# Editing a minibinder against a bacterial cation transporter

The target was a cation transporter from Pseudomonadota, and the sequence used may represent just one of its domains.

Target sequence: MIAGIDTTRFRVEGMDCASCATKVDTAVRRIEGVEEVSVSVVSGTMTVMHATGTDLGAVAGKVSKLGY

Starting minibinder, 94 residues: SLSPDQVEILNLVMRELKRLVKRMSRREKRRYVERPEELERLFNRKTDEMVREFLRRKGLDSPRRVRRTQRLVRRIMLKEMRMVRAVFREELAN

Co-folded model of the target and the binder:
Amino acid sequence: MIAGIDTTRFRVEGMDCASCATKVDTAVRRIEGVEEVSVSVVSGTMTVMHATGTDLGAVAGKVSKLGY
Amino acid sequence: SLSPDQVEILNLVMRELKRLVKRMSRREKRRYVERPEELERLFNRKTDEMVREFLRRKGLDSPRRVRRTQRLVRRIMLKEMRMVRAVFREELAN
């Protein structure tokens, strides 16, 4: 049961291209509890709208496994 | 869907804007958050110039293609810069 929706911003290092941002967006969207993803190369950040109980460690881990 | 040339110019523009944004002082960030129009016009001019030069070097610089590509890049960069402004607003609040 989802208690609510939160927004969390992650810094993403080394993401310097459009395809890099797309990979991150696609991978993070698949994580349970993630509702929406916005990735910005220029700011070097990812904003994730997610259910309150979402495993944010899994989100960070996925980004790290992609090399960011 | 984007062509290979469109992806290439977007990457060049993104890298350059990221470099410029990274160098902004706290005062410049505050000015941008409060009054975004001046910096947005500057970025539009810079990206338009980058697109024109990119296409010229490739021999693909018909006026119609230049205008079309400039519009595409500006649209995508507007989305990027809205996120930059939001990030700066958070940084300045801390």

The site centred on the target's Val41, Val42 and Ser43, a loop between strands bearing Ser38, Val39 and Ser40 on one side and Thr45 on the other. Arg9 lay on a further strand, while Met15, Asp16 and Cys17 formed a second loop leading into the helical Ala18. The binder met this surface with helices 1 and 4.

All structures and binding outcomes here came from computer prediction, not from experiment. Each mutant was compared with the reference, meaning the best design up to that point.

## R15L/M83Q

The mutant R15L/M83Q was predicted to bind worse than the starting design, which remained the reference. The binder's Arg15, on helix 1, had only grazed the target's Asp16 and Cys17, while Met83, on helix 4, had rested against the target's Ser38 and Ser40. The mutant could not be placed reliably, so its contacts were unknown. Removing a positive charge near Asp16 or putting a polar amide against the strand might have hurt, but the effects could not be separated.

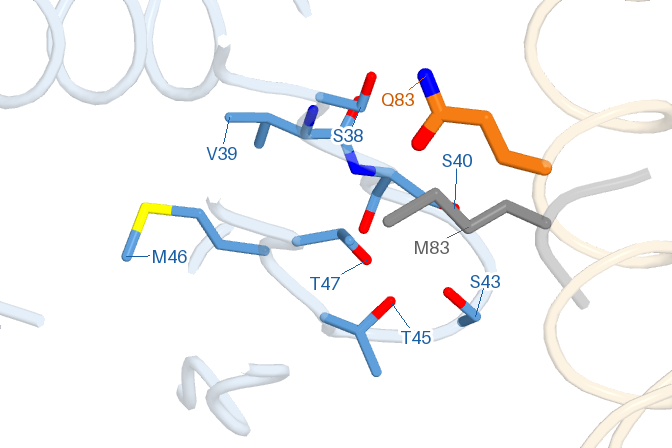
The M83Q edit near the target's Ser38, Val39 and Ser40, with the old side chain in gray, the new one in orange and target residues in blue. The close-ups each come from a single predicted structure, whose polar contacts are dashed; the text counts only contacts that most of the models share.

## M14L

With M14L, computed binding went up. Leucine occupied the same place on helix 1 as methionine, against the target's Ala18 and Val41, and the binder's Met83 now also reached the target's Val39. Leucine is similarly hydrophobic but less flexible, so it may have filled this nonpolar spot at a smaller cost in lost motion. The mutant became the reference.

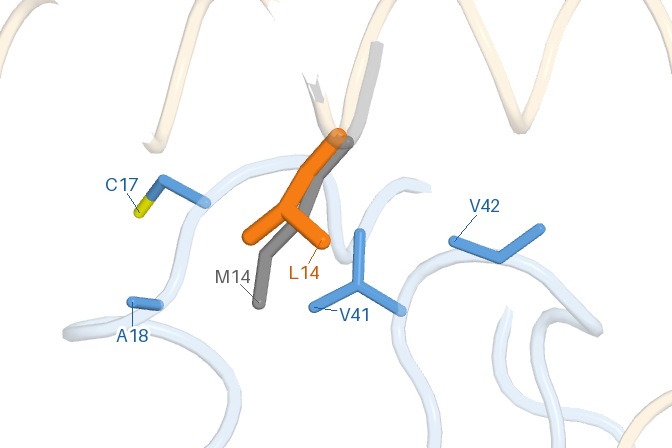
The M14L edit beside the target's Cys17, Ala18, Val41 and Val42.

## L14I

L14I came out far behind in the prediction and was discarded. Isoleucine touched the target's Ala18 and Val41 just as leucine had, so the contacts did not explain the drop. Unlike leucine and methionine, isoleucine branches at the beta carbon, next to the backbone, which may have strained helix 1 or spoiled the fit.

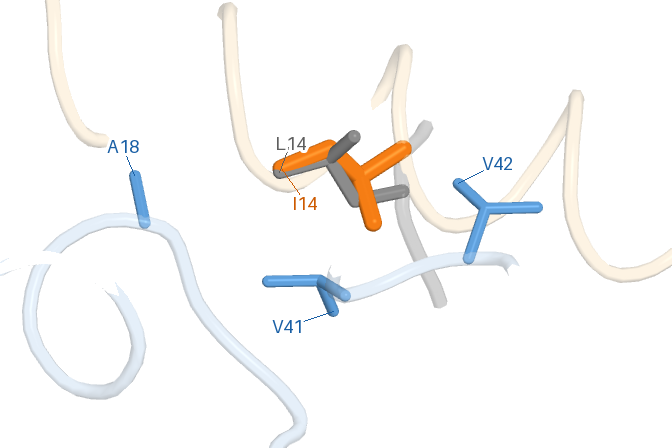
The L14I edit with the target's Ala18, Val41 and Val42.

## K79Q

K79Q was predicted to bind worse, leaving the reference unchanged. Neither lysine nor glutamine at this helix 4 position kept up any contact with the target. The edit removed a positive charge, but the interface offered no explanation for the result.

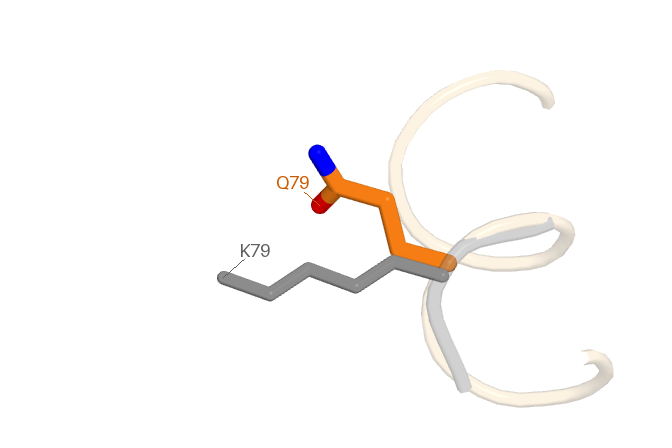
The K79Q edit, with no target residue near enough to be drawn.

## N11V/V21W

Computed binding fell steeply for N11V/V21W, and neither helix 1 edit was kept. The binder's Asn11 had lain against the target's Cys17 and hydrogen-bonded to the backbone of Ala18, while Val21 had touched the target's Val42. No dependable binding arrangement emerged for the mutant. Valine's side chain cannot form a hydrogen bond, and tryptophan may have been too bulky beside Val42; either or both could have been responsible.

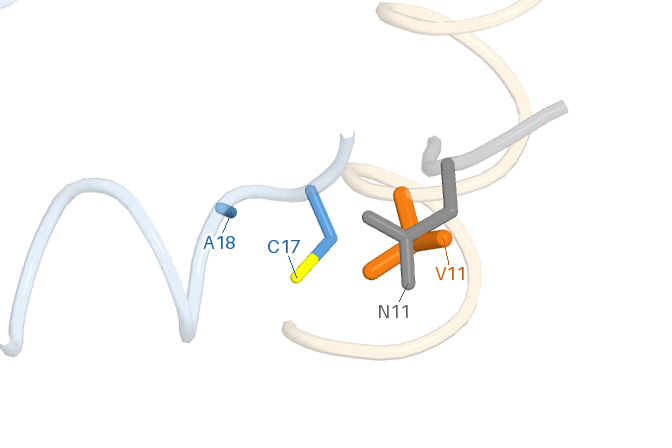
The N11V edit next to the target's Cys17 and Ala18.

## M83L

M83L came out behind in the prediction and was set aside. Methionine had stretched from helix 4 along the target's Ser38, Val39 and Ser40, whereas leucine reached only Ser40. The binder's Leu14 also lost touch with the target's Val41, and its Val87 with Thr45. The same substitution had been favored at position 14, but this strand surface appeared to need methionine's length and flexibility.

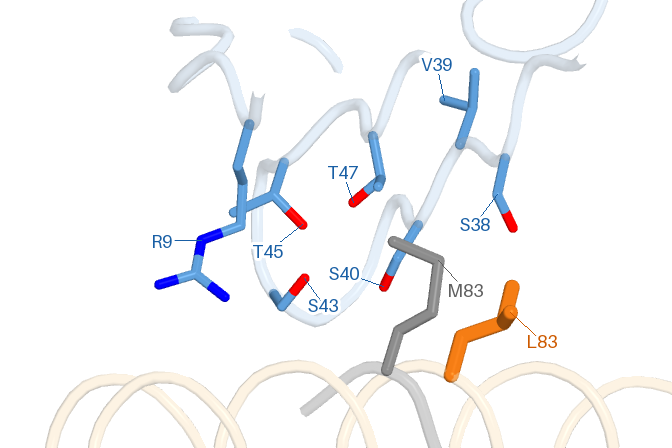
The M83L edit facing the target's Ser38, Val39, Ser40 and nearby residues.

## K18H

K18H lowered computed binding, so the reference stood. From helix 1, the binder's Lys18 had hydrogen-bonded to the backbone of the target's Met15, formed a salt bridge with Asp16 and leaned on Val42. Histidine merely brushed Val42, and the binder's Val87 lost the target's Arg9 and Thr45. Being shorter and mostly uncharged, histidine probably could not stand in for lysine's positive tip.

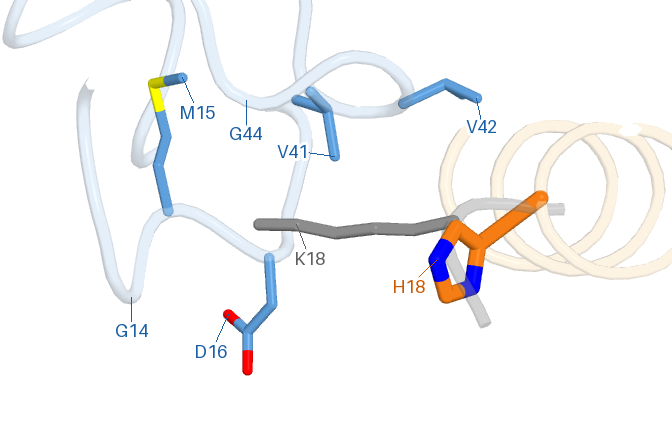
The K18H edit among the target's Met15, Asp16, Val41 and Val42.

## E80I

The prediction put E80I far behind, and it was dropped. The binder's Glu80, on helix 4, had nestled against the target's loop, hydrogen-bonding to Ser40 and to the backbone of Val41 and Val42. The mutant's position on the target was too uncertain to read contacts from. Although the loop carries hydrophobic side chains, its backbone is polar, and isoleucine would presumably have left those groups without a partner.

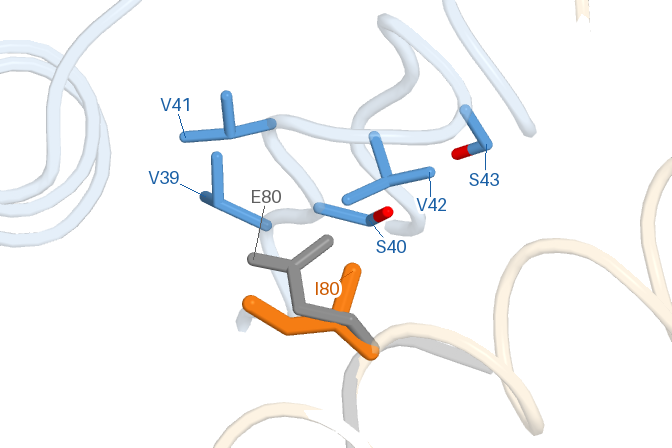
The E80I edit, laid onto the earlier design's pose, with the target's loop region from Val39 to Ser43.

## E91S

E91S was predicted to bind worse and was not retained. The binder's Glu91, late in helix 4, had made only glancing contact with the target's Arg11, and serine made no lasting contact at all. A loose attraction between opposite charges may have been lost, although no salt bridge had been seen.

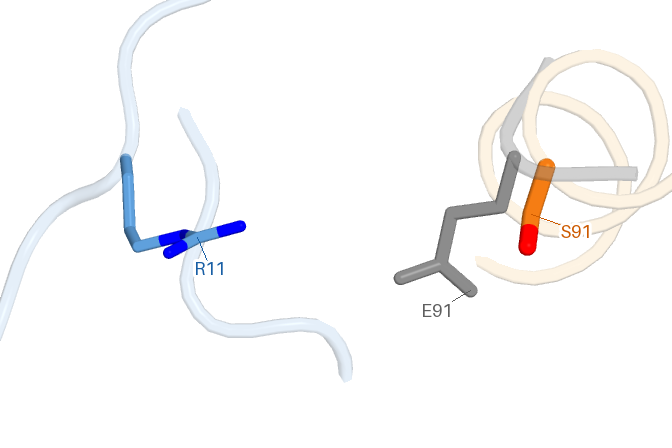
The E91S edit near the target's Arg11.

## L17F/V84T

For L17F/V84T, computed binding went down, and the reference stayed as it was. On helix 1, phenylalanine touched the target's Val42 as leucine had. On helix 4, Val84 had sat against the target's Val42 and Ser43, but the more polar threonine only skimmed them and Ser40.

The binder's Lys79 gained a hydrogen bond to the target's Val39 backbone, while Lys18 lost its bonds to Met15 and Asp16, and Val87 lost Arg9. These changes suggested a shift in how the binder sat, which could not be assigned to either edit alone.

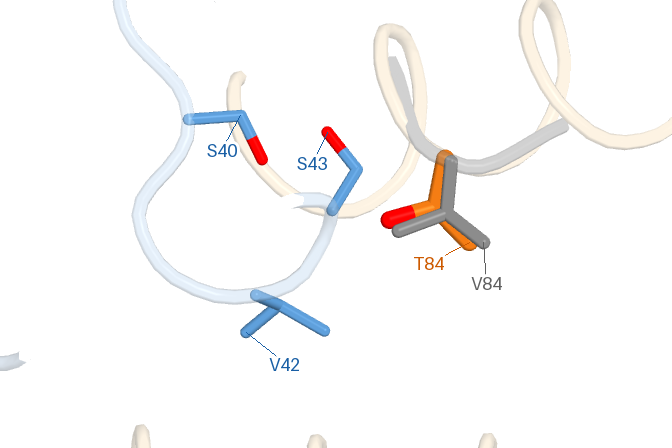
The V84T edit beside the target's Ser40, Val42 and Ser43.

## L10E

L10E came out far ahead in the prediction and became the reference. At this helix 1 position, leucine and glutamate alike made only marginal contact with the target's Ala18. The gains lay on the binder's helix 4, where Val87 now reached the target's Ser43 and Glu90 settled against Arg9. A polar side chain may have suited this edge of the interface better, but the local contacts did not account for so large an effect.

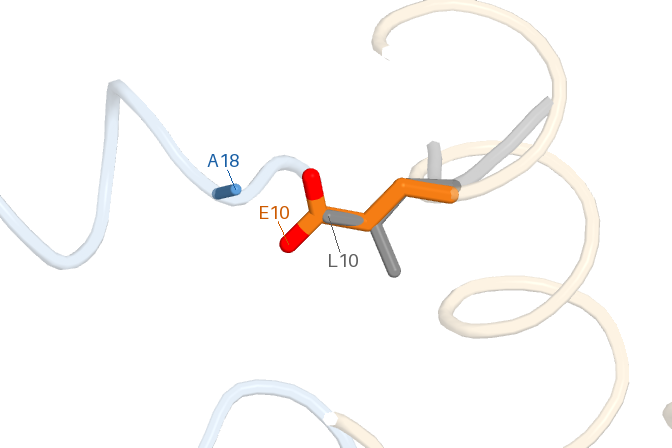
The L10E edit near the target's Ala18.

## L55Y/L78R

L55Y/L78R was predicted to bind better, and both edits were carried into the new reference. Position 55, on helix 3, and position 78, on helix 4, had no persistent target contact before or after. Replacing leucines with more polar residues may have acted through the binder's own fold or surface. The contacts gave no reason, and neither edit was tested alone.

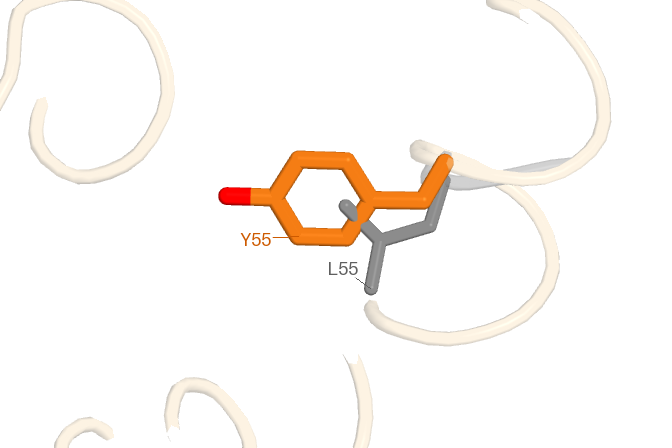
The L55Y edit, with no target residue within drawing distance.

## K18I

Computed binding dropped sharply with K18I, which was rejected. Isoleucine lay against the target's Asp16, Val41 and Val42, but lysine's salt bridge to Asp16 and hydrogen bond to the Met15 backbone were gone.

The surroundings rearranged: the binder's Arg15 took up a salt bridge with Asp16, Leu14 traded the target's Val41 for Cys17, Glu80 lay against Val41, and Val87 lost Ser43. The new contacts did not make up the loss. Together with K18H, this suggested that position 18 needed a long, positively charged side chain.

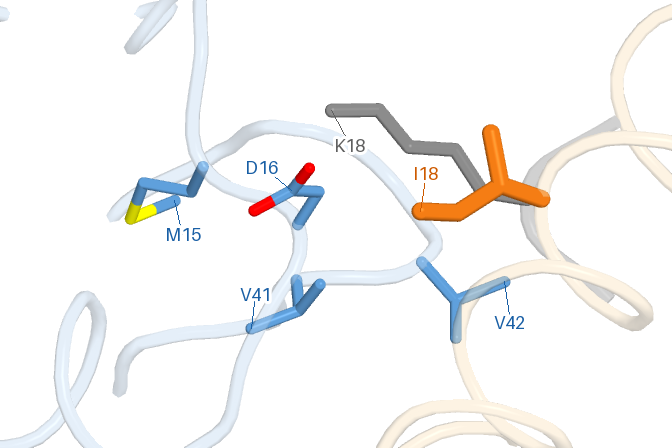
The K18I edit with the target's Met15, Asp16, Val41 and Val42.

## N11I

N11I was predicted to bind much worse and was not adopted. Isoleucine kept asparagine's contact with the target's Cys17 but lacked its hydrogen bond to the Ala18 backbone. The binder's Arg15 also lost a hydrogen bond to the target's Asp16 backbone. This edit isolated position 11, and it suggested that the missing polar group could also have contributed to the outcome of N11V/V21W.

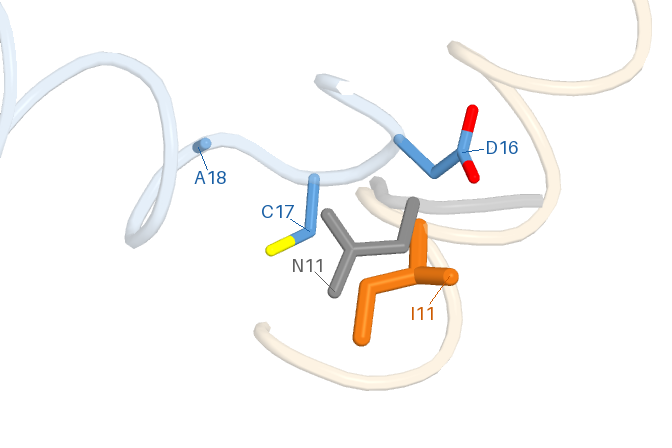
The N11I edit beside the target's Asp16, Cys17 and Ala18.

## E10Q

E10Q left computed binding about level, and the reference kept glutamate. Glutamine only grazed the target's Ala18, as glutamate had. Since the neutral amide did as well, the earlier gain at position 10 probably came from replacing leucine with a polar residue, with little role for the negative charge.

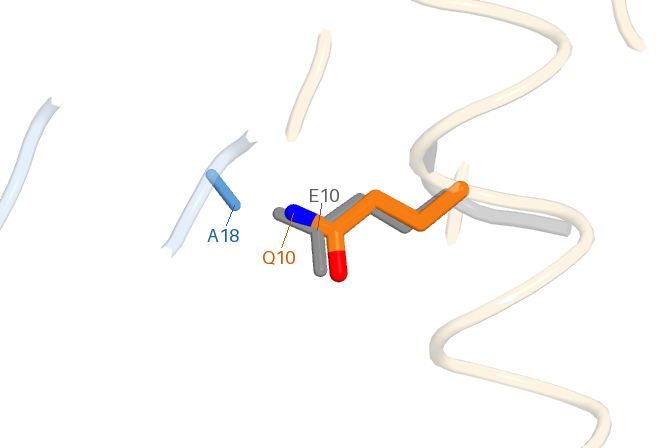
The E10Q edit near the target's Ala18.

## E80N

The prediction showed little difference for E80N, so glutamate stayed here too. Asparagine preserved the hydrogen bonds to the target's Ser40 and the Val41 and Val42 backbone, and still rested against Ser40 and Val42. The binder's Lys18 gained contact with Val41, while Val87 lost Ser43. Set beside E80I, this implied that hydrogen bonding mattered more than charge at position 80.

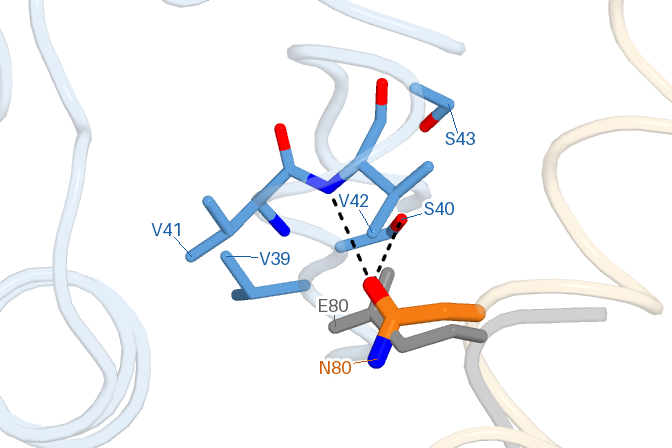
The E80N edit with the target's Val39, Ser40, Val41, Val42 and Ser43.

## The final design

The best design overall carried L10E/M14L/L55Y/L78R. It was predicted to bind far better than the start, with a confidently modelled interface. Of the edited positions, only 14 made firm contact with the target.

Final sequence: SLSPDQVEIENLVLRELKRLVKRMSRREKRRYVERPEELERLFNRKTDEMVREFYRRKGLDSPRRVRRTQRLVRRIMRKEMRMVRAVFREELAN

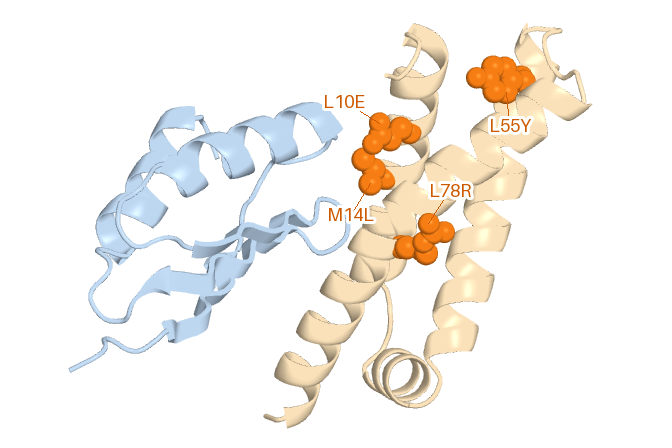
The final complex, with the target in pale blue, the binder in pale orange and the side chains that differ from the start as orange spheres.

## What the target wants from a binder

The predictions favored a nonpolar surround for the target's Val42, supplied by the binder's Leu17, Val21, Val84 and, from helix 3, Phe43. Shape appeared to matter as well as hydrophobicity: leucine did best at position 14, against Ala18 and Val41, and methionine at position 83, along Ser38 to Ser40. The binder's Val87 and Glu90 extended the interface to the target's Arg9, though neither was edited.

They also favored polar partners for the target's loops: asparagine at binder position 11 for the Ala18 backbone, lysine at 18 for Met15 and Asp16, and glutamate or asparagine at 80 for Ser40 and the Val41 and Val42 backbone. At the margins, they preferred glutamate or glutamine at 10, the pair Tyr55 and Arg78, and keeping Lys79 and Glu91.

Above all, the predictions argued against trading the hydrogen-bonding side chains at 11, 18 and 80 for a hydrophobic one such as isoleucine, and against beta branching at 14.